# A minibinder for leucine-responsive regulatory protein

The target is the leucine-responsive regulatory protein of Actinoalloteichus.

Target sequence: MDEINRAILREVQRDPRISYSSLGAAVGLSANAAGERLRRLTARGVVRLKVLVDPAATGQEVLQVLIDLRLRPEQDNARFEATVASFADIVEVHHVTGEFDYVVRAEPPDVAALDRLLRDLKERAGVAATSTRLILRPMSVVPGQRGRGSDRADTRRRTGS

Starting binder: SRLTLTAYKRESGGYFEAKIFVRYDDGSERYFLFKASHITEAERRRLERIVDSLVEIYRREAQ

Every structure and binding outcome here was predicted from models of the binder with its target, and none was measured.

## The binder's helix

Trial 1 put tyrosine in place of Leu47 and proline in place of Leu54, two residues of the binder's helix that rested on the target's Leu136 and Val111, respectively. The variant scored far below the starting design. It could not be placed reliably on the target. Proline lacks the backbone hydrogen that a helix needs, making it the likelier cause, though the tyrosine may have contributed.

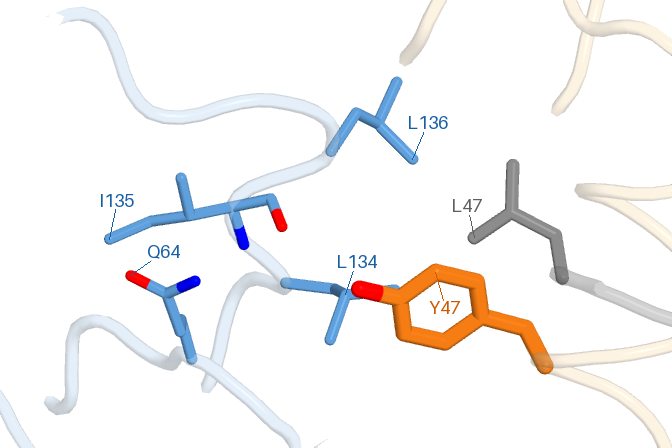
Tyrosine in place of Leu47, laid onto the earlier pose near target Leu134 and Leu136, with the old side chain gray, the new one orange and target residues blue. In every panel, a dashed line is a polar contact in that particular model; the text goes by what most predictions agree on, which may be fewer bonds.

Trial 2 used methionine in place of Glu43, glycine in place of Arg46 and leucine in place of Ser53. Glu43 had grazed the target's Arg137, Arg46 had hydrogen-bonded to the backbone of its Val62, and Ser53 had lain against its Val111. This too scored far below the start, with no dependable binding position. Glycine cannot make the arginine's bond and tends to loosen helices, but the three effects could not be separated.

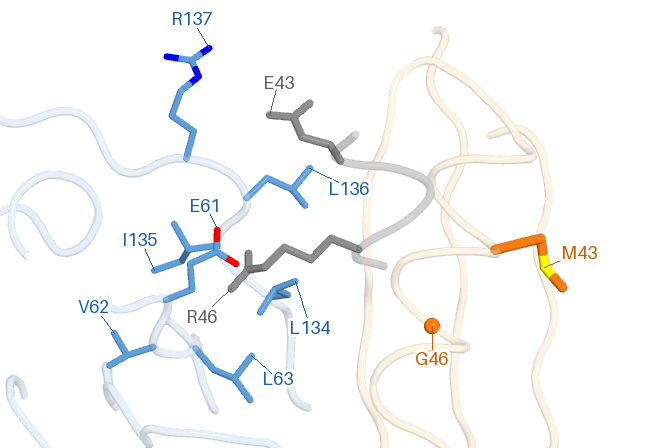
Glycine in place of Arg46 and methionine in place of Glu43, laid onto the earlier pose near target Val62 and Arg137.

Trial 3 tested arginine in place of the binder's Tyr58, which hydrogen-bonded to the target's Asp115. It scored below the start, which remained the current lead. Although its charge complemented the aspartate, the arginine made no lasting target contact. A rigid ring probably presented a bonding group here better than a flexible chain did.

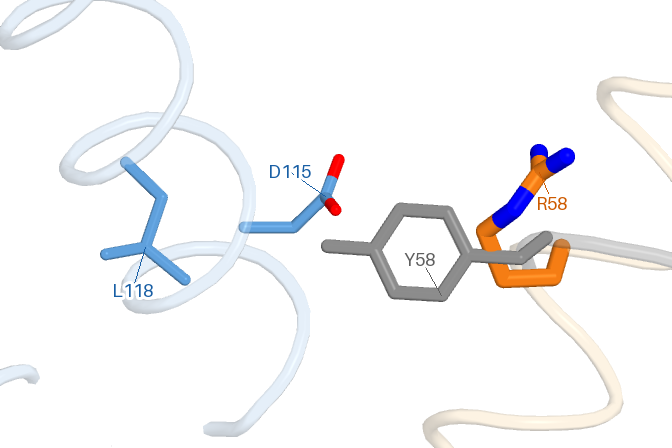
Arginine in place of Tyr58, with target Asp115 and Leu118.

## The paired strand and its surroundings

Trial 4 placed phenylalanine in place of Arg30 and threonine in place of Tyr31, on the binder's third strand. Arg30 had formed a salt bridge with the target's Asp115 and touched Leu118, but sat near the similarly charged Arg119. Tyr31 had paired through its backbone with target Thr130 and Thr132 and leaned on Ser131. The pair scored above the start and became the current lead.

Phe30 lay against target Leu118, Arg119, Lys122 and Thr130, while Thr31 kept the tyrosine's contacts. Arginine and lysine have long hydrocarbon stems, so a ring could plausibly nestle among them without charge repulsion. Threonine also suits strands, and either mutation may have helped.

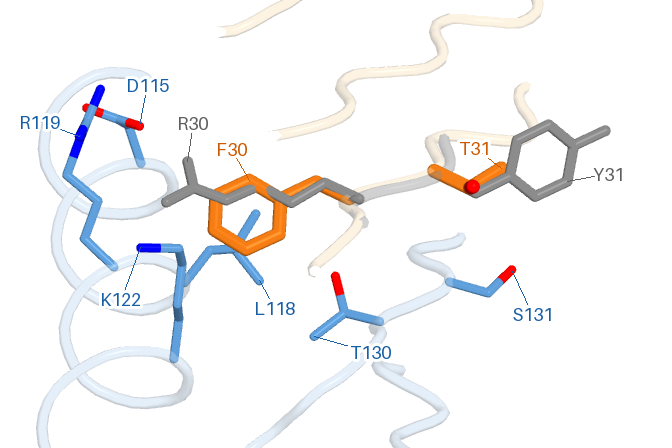
Phenylalanine in place of Arg30 and threonine in place of Tyr31, with target Asp115, Leu118, Arg119, Lys122, Thr130 and Ser131.

Trial 5 tried histidine in place of that Phe30. The result scored below the current lead. Histidine still touched target Leu118 and hydrogen-bonded to Thr130, but lost Arg119 and Lys122. Elsewhere, the salt bridge from binder Arg49 to target Glu61 disappeared. Broad nonpolar coverage seemed worth more at position 30 than one polar bond.

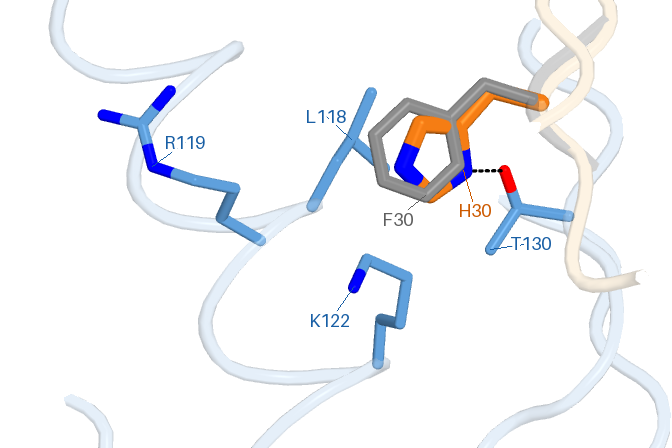
Histidine in place of Phe30, with target Leu118, Arg119, Lys122 and Thr130.

Trial 6 combined lysine in place of Leu47, tyrosine in place of Arg49 and arginine in place of the binder's Glu61. Leu47 had touched target Leu134 and Leu136, while Arg49 and Glu61 had formed salt bridges with target Glu61 and Arg119, respectively. The variant scored about level with the current lead and was not kept. Lys47 still reached Leu136, and Tyr49 had no steady partner. Arg61 bridged to target Asp115 but now lay beside the positive Arg119. With opposite target charges so close together, reversing the binder's charge may simply have exchanged one attraction and one repulsion for another.

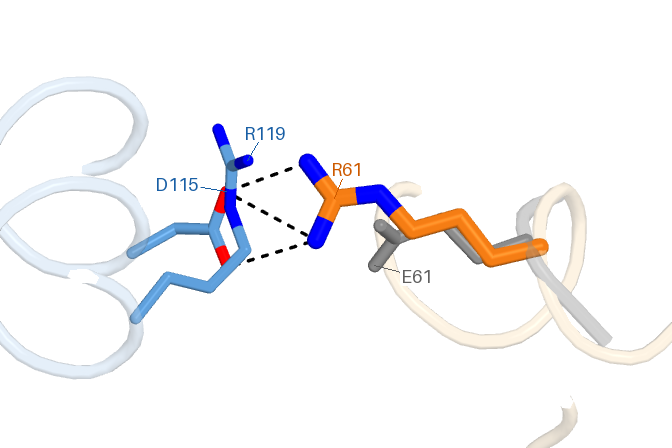
Arginine in place of the binder's Glu61, with target Asp115 and Arg119.

Trial 7 introduced phenylalanine in place of Tyr24, leucine in place of Phe34 and valine in place of Ile39. On the target, Tyr24 had rested on Lys122, Phe34 had covered Arg133 and Leu134, and Ile39 had brushed Leu136. This design scored above the current lead and replaced it. Phe24 and Val39 kept their predecessors' contacts, while Leu34 only skimmed target Thr132 and Leu134. The binder's Glu61 also no longer sat close to target Asp115, perhaps easing repulsion, but the contacts offered no clear explanation for the gain.

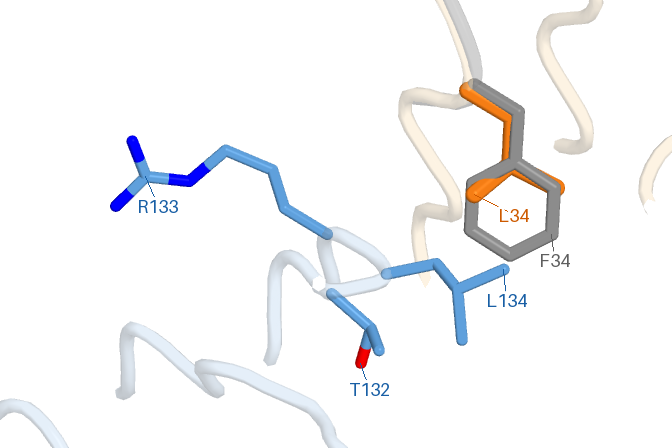
Leucine in place of Phe34, with target Thr132, Arg133 and Leu134.

Trial 8 put arginine in place of Phe24, the ring on target Lys122, and arginine in place of Ala36, which lightly touched target Leu136. The score fell far below the current lead's. Arg36 found no steady partner, and Arg24 sat near the target's positive Arg119 and Lys122. Binder Ser28 and Phe30 also lost contact with target Ala128 and Thr130, respectively. Repulsion at position 24 was a likely cause, although it was not tested alone.

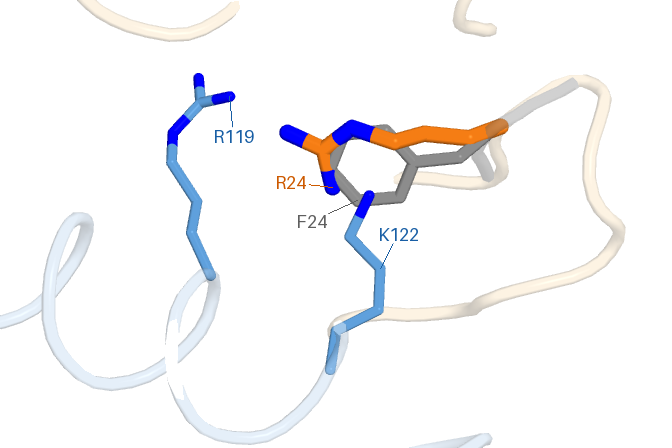
Arginine in place of Phe24, with target Arg119 and Lys122.

## Around the target's Val111 and Asp115

Trial 9 paired phenylalanine in place of Leu54, which lay on target Val111, with histidine in place of Tyr58, which both bonded to and pressed against target Asp115. Together they scored far below the current lead. His58 kept the hydrogen bond without the packing. Phe54 reached target Leu118 as well as Val111, while binder Phe32 shifted from Leu118 to Leu114. The larger residue may have crowded its neighbor, and the shorter ring at 58 may have added to the loss.

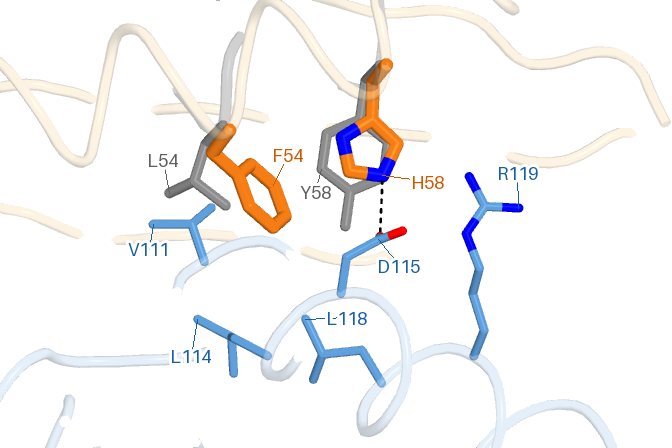
Histidine in place of Tyr58 and phenylalanine in place of Leu54, with target Val111, Leu114, Asp115, Leu118 and Arg119.

Trial 10 brought serine in place of Val39, methionine in place of Glu43 and leucine in place of Tyr58. In the current lead, these grazed target Leu136, formed a salt bridge with Arg137 and bonded to Asp115, respectively. The combination scored below that design. Ser39 and Met43 made no lasting contacts, and Leu58 only brushed target Asp115 and Arg119. Losing two polar interactions probably accounted for the drop.

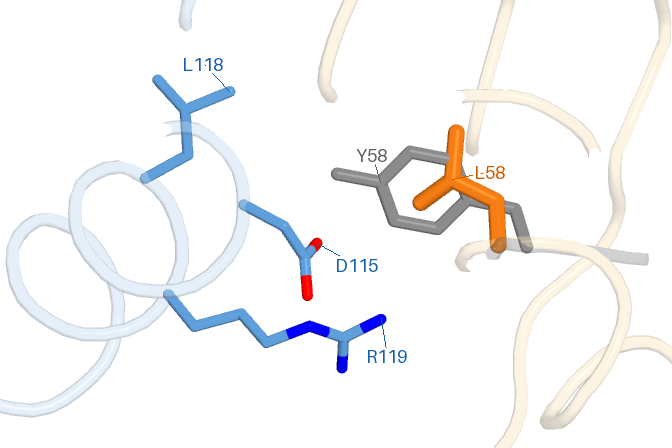
Leucine in place of Tyr58, with target Asp115, Leu118 and Arg119.

## The strand pairing and its flanks

Trial 11 tested serine in place of Thr31, which paired with the target strand and touched its Ser131, and tyrosine in place of the binder's Glu61, the partner of target Arg119. It scored below the current lead. Ser31 preserved the pairing and added hydrogen bonds to Ser131 and the backbone of Thr130, but Tyr61 hardly reached Arg119. The lost salt bridge, or serine's weaker preference for strands, may have outweighed the new bonds.

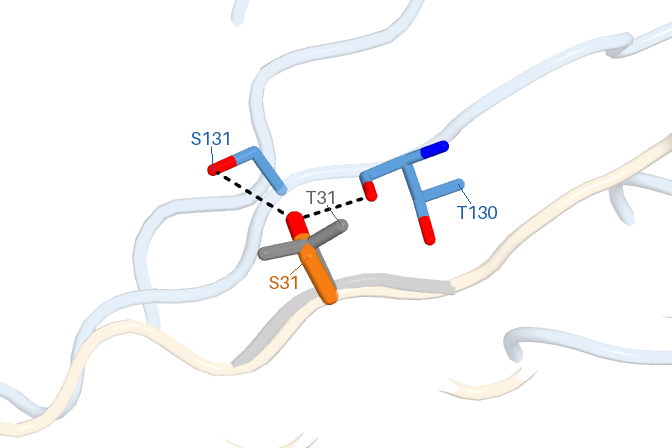
Serine in place of Thr31, with target Thr130 and Ser131.

Trial 12 had proline in place of Glu29, whose backbone bonded to target Ala128 and Thr130, and tyrosine in place of Phe30, on the target's Leu118 patch. This variant came in far below the current lead. Tyr30 retained most of the packing and bonded to the backbone of target Leu118 and Arg119. Pro29 touched target Ala129 and kept the Thr130 bond, but lost the one to Ala128. Since proline cannot donate a backbone hydrogen bond, frayed pairing was the likelier cause, leaving tyrosine's own effect uncertain.

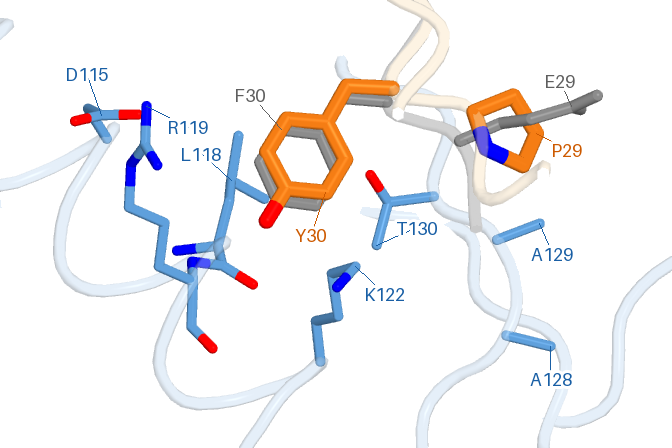
Tyrosine in place of Phe30 and proline in place of Glu29, with target Leu118, Arg119, Lys122, Ala128, Ala129 and Thr130.

Trial 13 made a single mutation, phenylalanine in place of Arg46, the residue bonded to the backbone of target Val62. It scored below the current lead. The ring settled against target Leu63, Leu134 and Leu136, yet this nonpolar contact apparently did not repay the lost hydrogen bond.

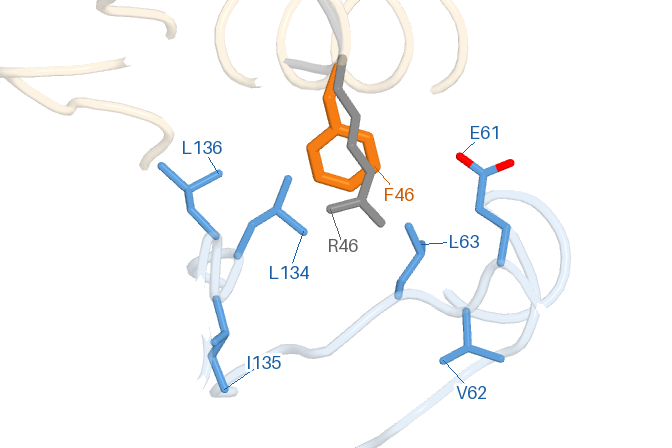
Phenylalanine in place of Arg46, with target Val62, Leu63, Leu134 and Leu136.

Trial 14 used valine in place of Glu29, in the strand pairing, and valine in place of Leu54, on target Val111. It scored about the same as the current lead, which stayed. Val29 kept both backbone bonds, and Val54 still touched Val111. Position 29 therefore seemed to depend mainly on its backbone, and position 54 appeared to tolerate a smaller aliphatic residue.

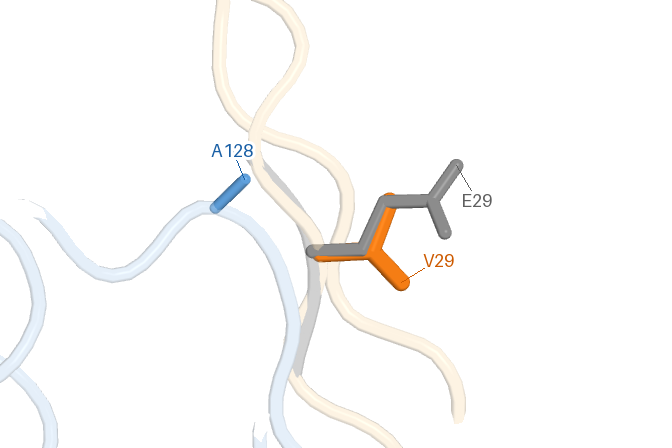
Valine in place of Glu29, with target Ala128.

Trial 15 put valine in place of Lys35, a strand residue with no steady target contact. The mutant scored above the current lead and took over from it. Valine made no steady contact either, so the interface did not explain the gain. Its preference for strands may have stabilized the binder's sheet.

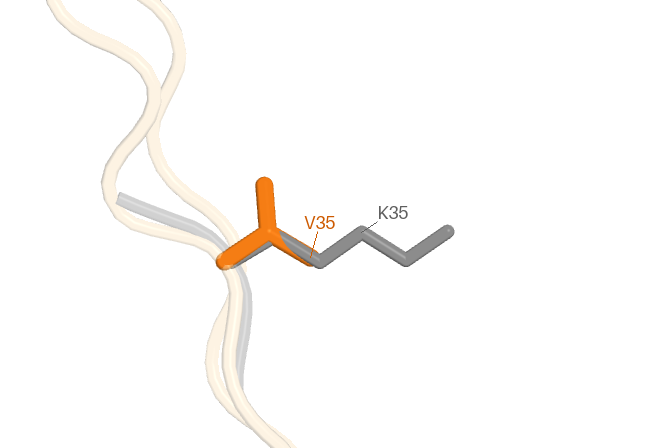
Valine in place of Lys35, with no target residue near enough to be drawn.

## The faces over the target's helix and strand

Trial 16 combined arginine in place of Phe30, phenylalanine in place of Leu34 and arginine in place of Ala42. Phe30 had covered target Leu118, Arg119 and Lys122, Leu34 had skimmed Thr132 and Leu134, and Ala42 had no steady contact. These mutations scored below the current lead. Arg30 regained the Asp115 salt bridge but kept only Leu118 of the ring's partners, and binder Tyr58 stopped packing against Asp115. Phe34 lay on target Arg133 and Leu134, while Arg42 stayed free. As with histidine, reduced coverage at position 30 was a plausible cause.

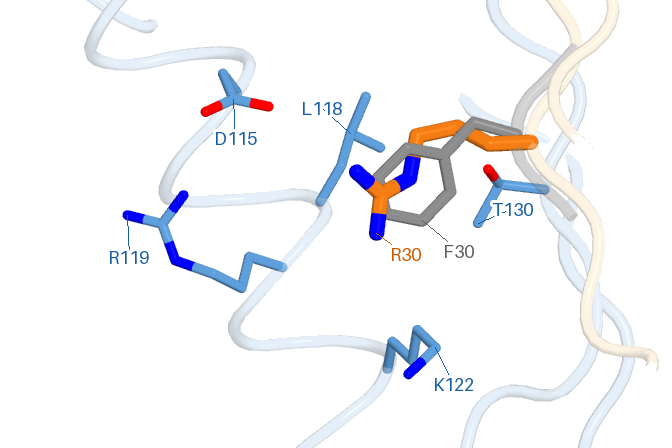
Arginine in place of Phe30, with target Asp115, Leu118, Arg119, Lys122 and Thr130.

Trial 17 placed lysine in place of Ile57, arginine in place of Tyr58 and tryptophan in place of the binder's Glu61. Ile57 had rested on target Val111 and Asp115, Tyr58 had bonded to Asp115, and Glu61 had bridged to Arg119. The score was far below that of the current lead. Arg58 did form a salt bridge with Asp115 this time, but Lys57 left Val111 for Ala112, and Trp61 merely grazed Arg119. One new ion pair apparently could not replace the lost packing and the earlier bridge.

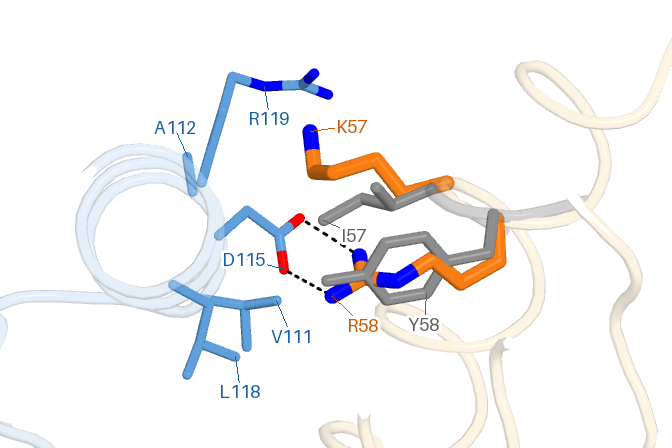
Lysine in place of Ile57 and arginine in place of Tyr58, with target Val111, Ala112, Asp115, Leu118 and Arg119.

Trial 18 tested phenylalanine in place of Leu34, which lightly touched target Thr132 and Leu134. It scored roughly even with the current lead and was not adopted. The ring again covered target Arg133 and Leu134, and binder Asp26 gained a salt bridge with target Arg72. This suggested that position 34 had contributed little to either the gain in trial 7 or the loss in trial 16.

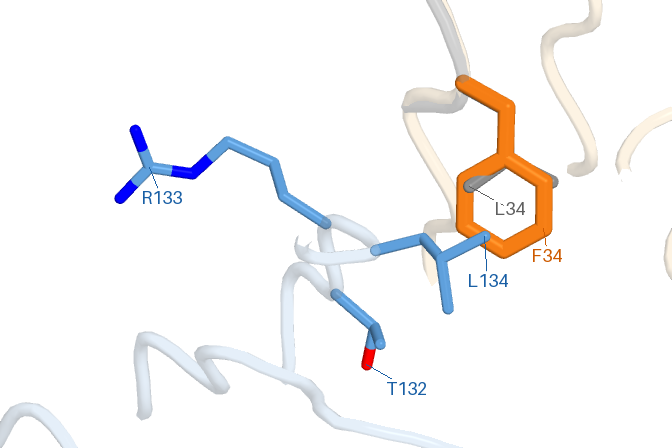
Phenylalanine in place of Leu34, with target Thr132, Arg133 and Leu134.

Trial 19 tried threonine in place of Tyr58, the partner of target Asp115. It scored below the current lead. Thr58 made no lasting target contact, and the binder's Glu61 moved close to the negative Asp115. Threonine has a hydroxyl but probably lacked the reach and packing surface of tyrosine.

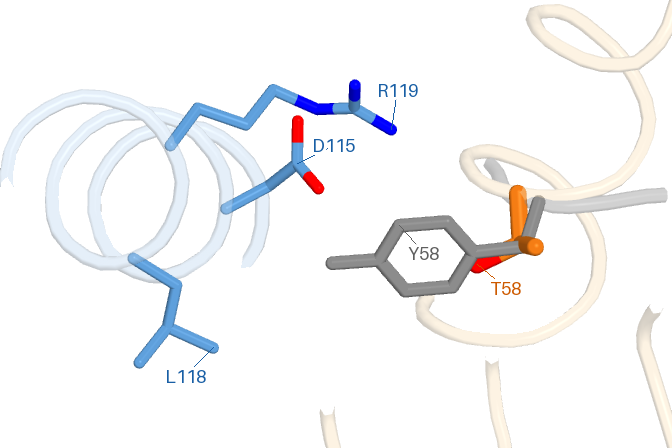
Threonine in place of Tyr58, with target Asp115, Leu118 and Arg119.

## The whole interface

The best design came from trial 15 and carried Phe24, Phe30, Thr31, Leu34, Val35 and Val39. It scored far above the start, with a confidently predicted interface.

Final binder: SRLTLTAYKRESGGYFEAKIFVRFDDGSEFTFLLVASHVTEAERRRLERIVDSLVEIYRREAQ

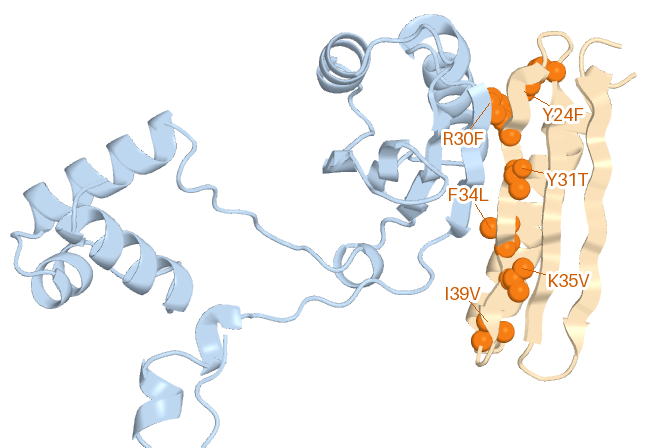
The final complex, with the target pale blue, the binder pale orange and the side chains that differ from the start as orange spheres.

The predictions favor a binder strand whose residues 29, 31 and 33 pair through the backbone with target Ala128, Thr130 and Thr132. Side chains can vary at 29 and 31, but proline is best kept out of both this strand and the helix. Just beyond the pairing, valine is preferred to lysine at 35, while 34 accepts leucine or phenylalanine.

Over target Leu118, Arg119 and Lys122, the models favor nonpolar rings at binder positions 24, 30 and 32. Positive charge at 24 or 30, and histidine at 30, are best avoided. Along the helix, the favored design lays aliphatic residues at 47, 50, 54 and 57 across target Leu136, Leu134, Leu63 and Val111, with no added bulk at 54.

Among the polar contacts, the best supported are binder Arg46 to the backbone of target Val62 and binder Tyr58 to target Asp115, since single replacements at both scored lower. Binder Glu61 opposite target Arg119 also looks preferable to an aromatic residue, though it was changed only alongside other mutations. Extra contacts did not reliably improve predicted binding, especially when they came at the cost of these interactions.